A tyrosine sits on an open strand of this target, a stretch of DNA polymerase V from Acidobacteriaceae, offering a binder both backbone hydrogen bonds and an aromatic ring to lean against.

Target sequence: METPLDLTEFLIENKAATFLMRVEGDSMKDAGIHDGDLLVVDRSAKPVNGSVVVVAVNGEYTVKRLRRGPDCVWLDPANPRYQPLRVSVGEDLHVFGVVKHAIHTMR

Starting minibinder, 76 residues: SLRRPHTRVVEVFVLVRAGGVTYTLRLPAAALRGEPVRRPRRPIRRLPPEAVAAAERFIRARGLEPDDAEVVGARR

Modelled complex:
Amino acid sequence: METPLDLTEFLIENKAATFLMRVEGDSMKDAGIHDGDLLVVDRSAKPVNGSVVVVAVNGEYTVKRLRRGPDCVWLDPANPRYQPLRVSVGEDLHVFGVVKHAIHTMR
Amino acid sequence: SLRRPHTRVVEVFVLVRAGGVTYTLRLPAAALRGEPVRRPRRPIRRLPPEAVAAAERFIRARGLEPDDAEVVGARR
């Protein structure tokens, strides 16, 4: 008997650590993340240079690309109309998880 | 808005299976805090009463607060 495709099994490596998150905004559009998208976010994945992450900034969970500098971490938008945020040594950086997929619902 | 907000999380969805039914639960972004909130406990809206405790346990095991969770879909 053929098993139908289970998108959960197909898309999710670690179900216990994976979260589905609706986002709003356009600051990540050049990373393929658009207003209203549903993100697949994995808390068990280790963020590395270039990871797209959900991160706490000023009391909000935002989506950024993580870029490691010599003495800081940069939280980059993927949209030239927005500015990077610098996180210095000694500042709290709270990464919730790594974005693995973005699901855009077509009209 | 005078300022363009960066892309932000507005809601979180979890899937909970109970009694042969898979429920899609919607939680507000506040659920991402990862620690218990001290306020009166509330049953999850539109979930059968027998599934509430299991769903709340599942949500907390994932590091989320189940307060304000709401069923937005159900399928067998």

Every structure and outcome here is computed, and none has been confirmed by experiment.

That tyrosine is the target's Tyr61, and the binder's Val9 and Leu32 both rest against it. The binder's first strand and the loop before it pair with two segments of target backbone, Leu20 to Glu24 and Tyr61 to Val63. Each step mutates the current lead, meaning the best binder so far.

## Step 1: E11S and E65N

With E11S and E65N, predicted binding is stronger, and both carry forward. The binder's Ser11 keeps the backbone hydrogen bond to target Arg22 but gives up glutamate's salt bridge and packing, which suggests these are dispensable. Position 65 has no lasting target contact either way, so the contacts leave the gain unexplained.

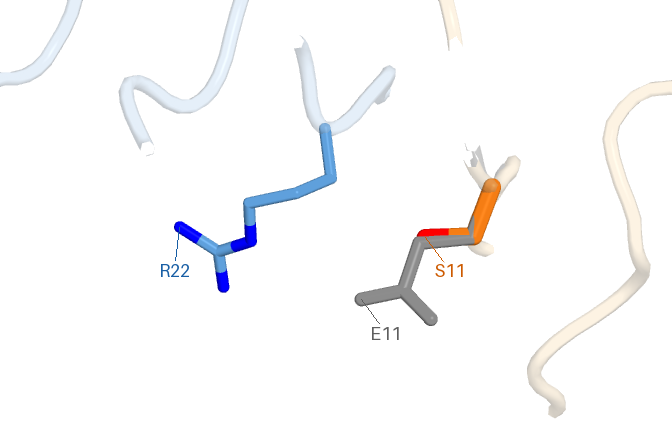
E11S beside target Arg22, with the old side chain gray, the new one orange and target residues blue. The close-ups each come from a single predicted structure, whose polar contacts are dashed; the discussion ignores those that don't recur across predictions.

## Step 2: R4A and L64G

R4A with L64G comes out behind in the prediction, so the current lead stands. The binder's Ala4 loses arginine's salt bridge to target Asp26 and only grazes Tyr82. In another binder loop, Gly64 loses leucine's contact with target Phe19. Either loss, or glycine's added flexibility, could be responsible.

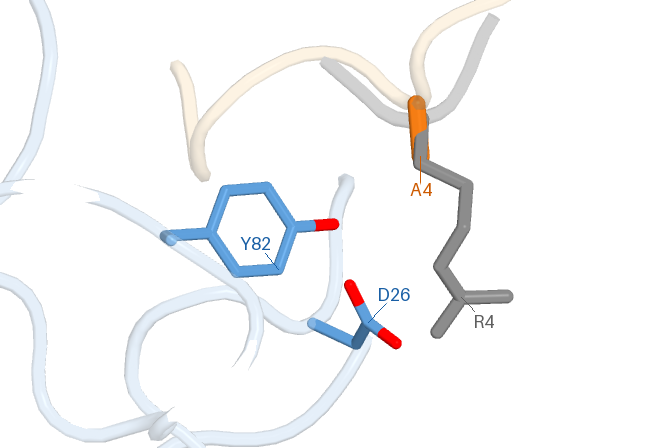
R4A with target Asp26 and Tyr82.

## Step 3: T7L and S11G

Predicted affinity falls sharply with T7L and S11G, and both are dropped. The binder's Thr7 hydrogen bonds to the target loop from Gly25 to Ser27. Leucine reaches target Met28 but has no hydroxyl, and most of those bonds vanish, along with the backbone pairing to Val63. That is a plausible cause, although the binder's Gly11, while keeping its backbone bond, may also loosen the strand.

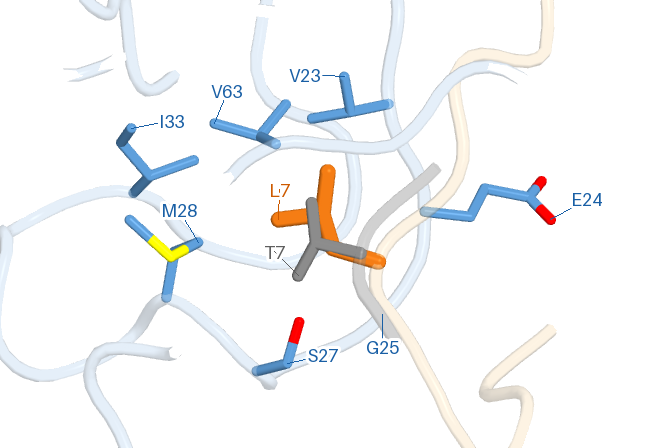
T7L among target Val23, Gly25, Ser27, Met28 and Val63.

## Step 4: R4F and L15I

R4F and L15I come out ahead in the prediction and join the current lead. On the binder's first strand, Ile15 settles against target Leu20, where leucine had no steady contact; its branched shape generally suits strands. The binder's Phe4 leaves target Asp26 and Tyr82 and just brushes Asn58. The Asp26 salt bridge thus appears expendable, though neither mutation can take sole credit.

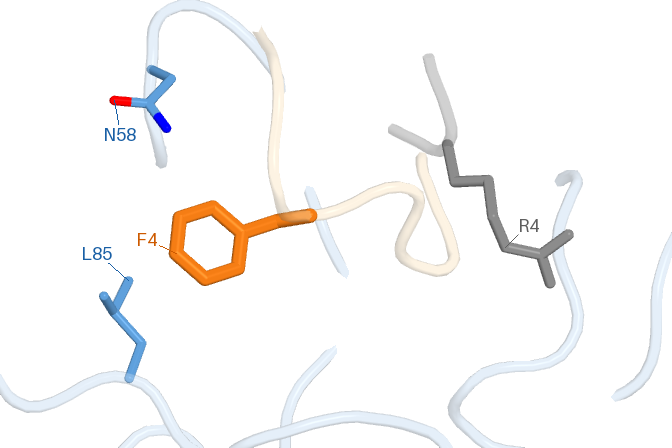
R4F near target Asn58 and Leu85, with the old binder laid onto the new pose.

## Step 5: L2Q and L32D

L2Q and L32D make predicted binding much weaker and are set aside. From the binder's first helix, Leu32 nestles among target Phe19, Met21, Tyr61 and Phe96. Aspartate abandons them all for a backbone bond to target Gly59, probably because burying a charge in so oily a patch is costly. Binder position 2 makes no steady contact before or after.

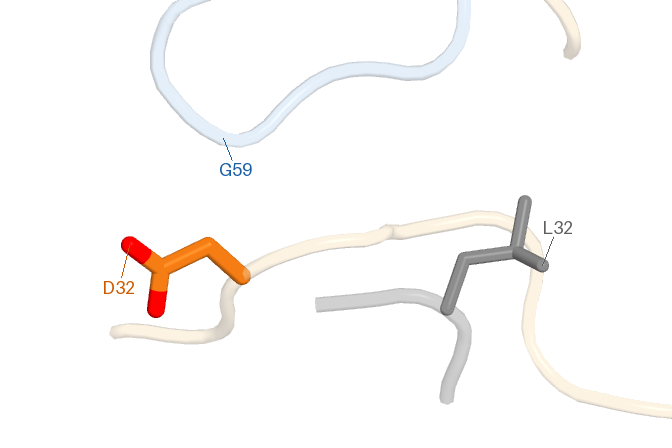
L32D near target Gly59, with the old binder overlaid on the new pose.

## Step 6: R33T and A61D

The pair R33T and A61D lands far behind in the prediction, leaving the current lead in place. The binder's Arg33 lies against target Tyr61 and hydrogen bonds to the Gly59 backbone; threonine, perhaps too short, does neither. On the binder's second helix, Asp61 loses alanine's faint touch on target Ala16. Either change could contribute.

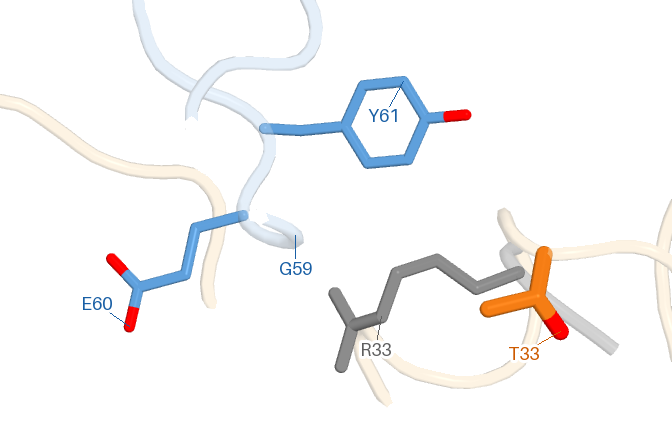
R33T with target Gly59, Glu60 and Tyr61.

## Step 7: L27F and G73S

Predicted affinity rises with L27F and G73S, and this variant becomes the current lead. The positions lie on the binder's second and third strands, and neither holds a target contact before or after. An effect on the binder's own fold is possible, but the contacts offer no explanation.

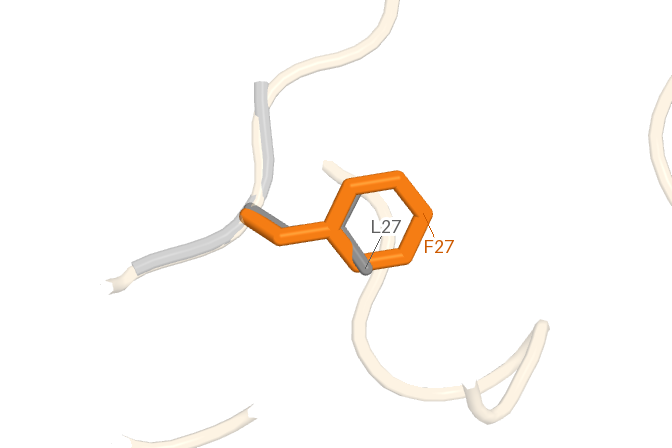
L27F, with no target residue close enough to draw.

## Step 8: V12F and R17A

V12F plus R17A gives far weaker predicted binding and is not kept. The binder's Phe12 retains valine's contact with target Met21 and adds Phe19, while the binder's Leu32 loses Phe19, so the larger ring may be competing for that surface. Further along the strand, Ala17 gives up arginine's contact with target Ile12, another possible cost.

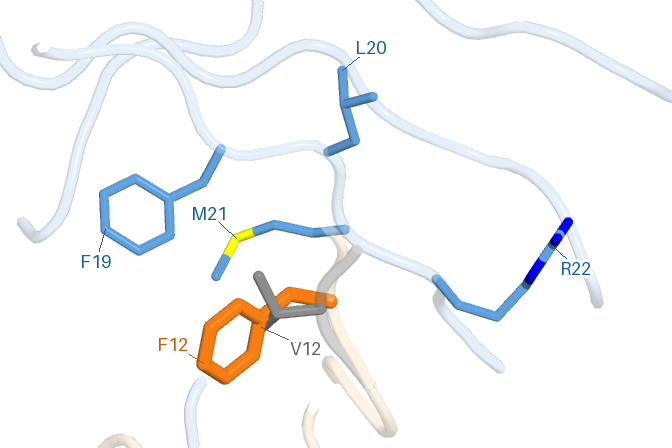
V12F against target Phe19, Leu20, Met21 and Arg22.

## Step 9: F13E and R62E

With F13E and R62E, predicted affinity falls steeply, and the current lead stays. The binder's Glu13 keeps its strand pairing but trades phenylalanine's contacts with target Arg22 and Leu38 for Leu20. On the binder's second helix, Arg62 donates hydrogen bonds to the backbone of target Asn14, Lys15 and Thr18. A glutamate side chain cannot, and it retains only the contact with target Phe19. Both losses may matter.

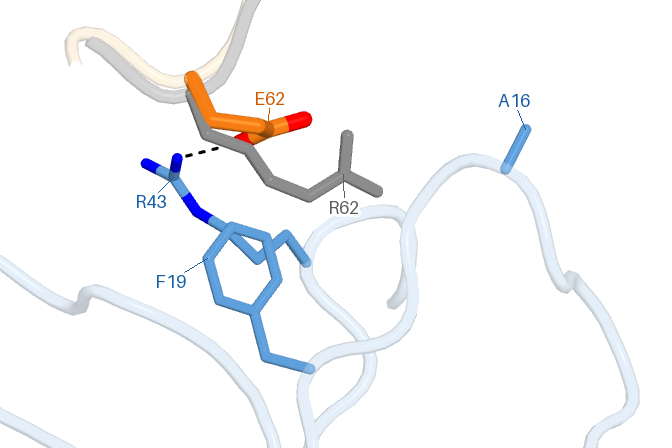
R62E near target Ala16, Phe19 and Arg43, with the old binder laid onto the new pose.

## Step 10: V9Q and S11Q

V9Q and S11Q come out far behind in the prediction and are discarded. The binder can no longer be placed on the target with confidence, so its new contacts are unknown. Its Val9 ordinarily tucks between target Met21, Val54 and Tyr61, where a longer, polar glutamine probably fits poorly, though S11Q may share the blame.

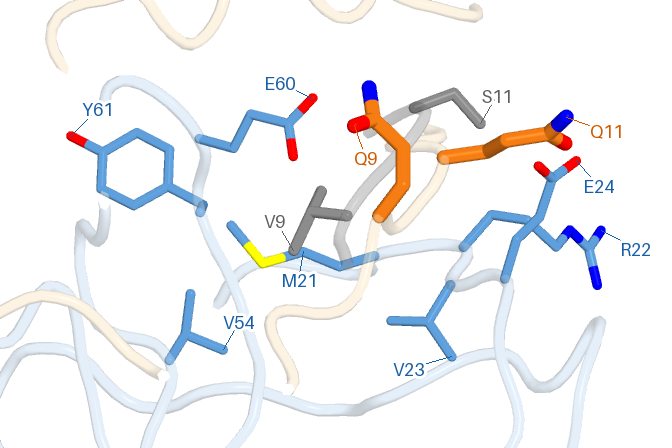
V9Q and S11Q laid onto the earlier pose, near target Met21, Arg22, Val54 and Tyr61.

## Step 11: T7S and L32M

Predicted binding is weaker with T7S and L32M, so neither stays. The binder's Ser7 preserves the hydrogen bonds to target Gly25 and Ser27 but, lacking threonine's methyl group, loses the packing against Val23, Met28 and Val63. The binder's Met32 holds most of its hydrophobic patch but misses target Phe19. Retaining similar chemistry may be why the setback is smaller than in steps 3 and 5.

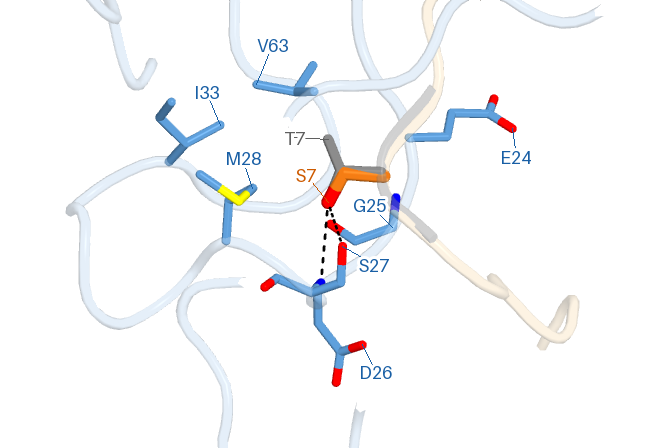
T7S with target Gly25, Ser27, Met28 and Val63.

## Step 12: L32R and R33H

L32R with R33H sends predicted affinity far down, and the current lead is unchanged. Neither new helix residue stays in touch with the target, so leucine's hydrophobic contacts and arginine's hold on target Tyr61 both disappear. Taken with step 5, this suggests that binder position 32 tolerates neither sign of charge.

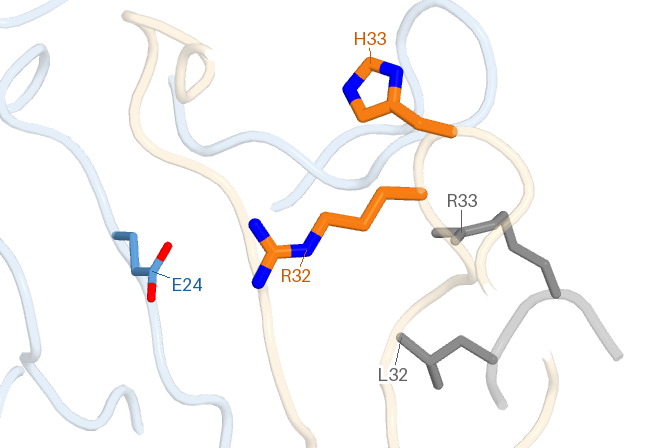
L32R and R33H with target Glu24, the old binder overlaid on the new pose.

## Step 13: R33F and R62E

R33F and R62E finish far behind in the prediction and go no further. The binder's Phe33 keeps target Tyr61 and spreads onto Gly59 and Glu60, while its Glu62 forms a salt bridge with target Arg43. These additions apparently cannot make up for what goes, notably the binder's Arg62 bonds to the target backbone.

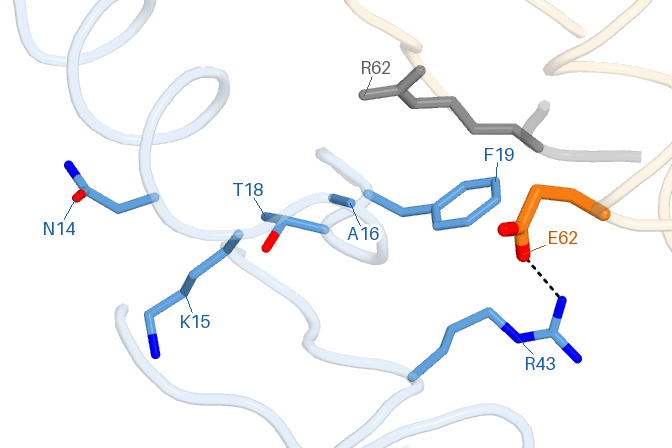
R62E among target Asn14, Lys15, Thr18, Phe19 and Arg43.

## Step 14: I15L and F58N

I15L and F58N leave predicted binding essentially level, so the current lead is retained. The binder's Leu15 still meets target Leu20 but no longer Ile12, and helix position 58 has no steady target contact in either form. Isoleucine's extra contact seems to count for little here.

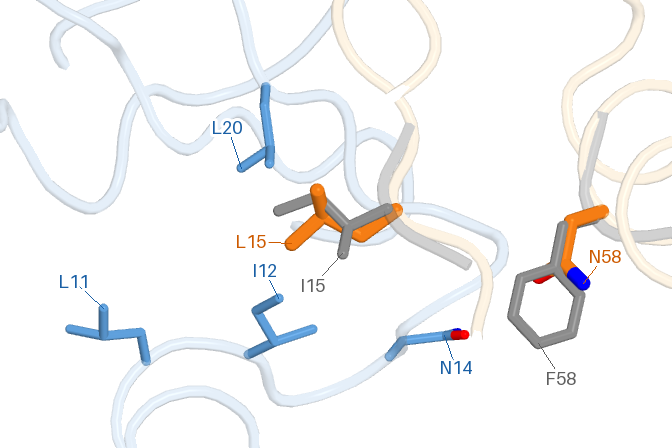
I15L and F58N, with target Leu11, Ile12, Asn14 and Leu20.

## Step 15: R33W and R62N

Predicted binding is much weaker with R33W and R62N, and both are dropped. The binder's Trp33 covers target Gly59 to Tyr61, as phenylalanine did. Its Asn62 touches target Phe19 and hydrogen bonds to Arg43, but loses arginine's bonds to the target backbone. Since asparagine is neutral, negative charge at position 62 is unlikely to explain all these setbacks.

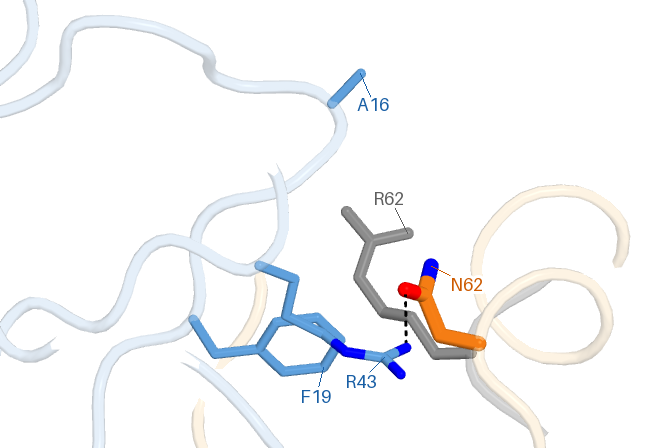
R62N near target Ala16, Phe19 and Arg43, with the old binder laid onto the new pose.

## Step 16: R33M and R62M

R33M and R62M lower predicted affinity and are not adopted. The binder's Met33 keeps target Tyr61 and adds Gly59. Its Met62 lies against target Ala16 and Phe19, as arginine does, but lacks the hydrogen bonds. The drop is milder than in steps 13 and 15, perhaps because methionine mimics arginine's long, flexible stem at both positions.

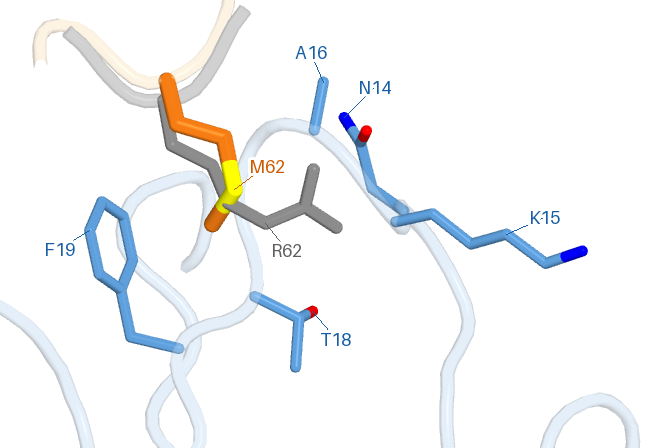
R62M with target Asn14, Lys15, Ala16, Thr18 and Phe19.

## Step 17: R8P and V9A

R8P with V9A comes out far behind in the prediction and is rejected. No reliable bound arrangement emerges. In the current lead, Arg8 makes a backbone bond and a salt bridge with target Glu24; proline has neither an amide hydrogen nor a charge, and tends to break strands. Alanine would probably also underfill valine's place beside target Met21, Val54 and Tyr61.

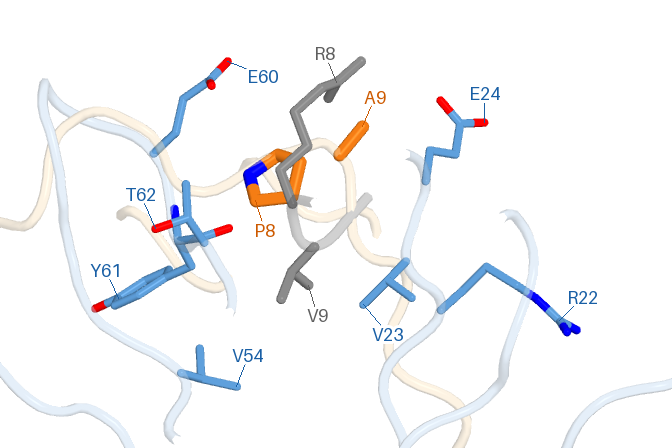
R8P and V9A laid onto the earlier pose, near target Glu24, Val54, Tyr61 and Thr62.

## The final design

The best design is the one from step 7, carrying R4F, E11S, L15I, L27F, E65N and G73S. Its predicted binding is far stronger than the starting design's, and its interface is modelled with confidence.

Final sequence: SLRFPHTRVVSVFVIVRAGGVTYTLRFPAAALRGEPVRRPRRPIRRLPPEAVAAAERFIRARGLNPDDAEVVSARR

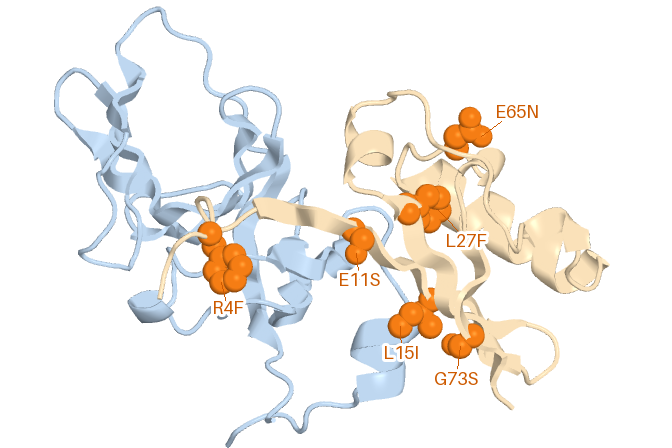
The whole final complex, with the target pale blue, the binder pale orange and side chains that differ from the start as orange spheres.

## What this target wants

The predictions favor a binder strand that pairs with the target's exposed backbone and lays hydrophobic side chains beside it. Because mutations come in pairs, each preference is an inference. Binder position 7 suits threonine, with a hydroxyl for the target's Gly25 to Ser27 loop and a methyl for the hydrophobic residues nearby. Valines suit positions 9 and 12 beside target Met21, phenylalanine suits position 13 against target Arg22 and Leu38, and isoleucine or leucine serves at 15.

From the binder's helices, the predictions favor leucine at 32, in the patch around target Tyr61, and arginines at 33 and 62, the latter bonding to the target backbone at Asn14, Lys15 and Thr18. The salt bridges from binder positions 4 and 11 look optional.

The predictions disfavor variants with charge at 32, proline or polar replacements for hydrophobic residues in the pairing strand, a bulky ring at 12, or substitutes for either helix arginine, even when the new side chains find extra contacts.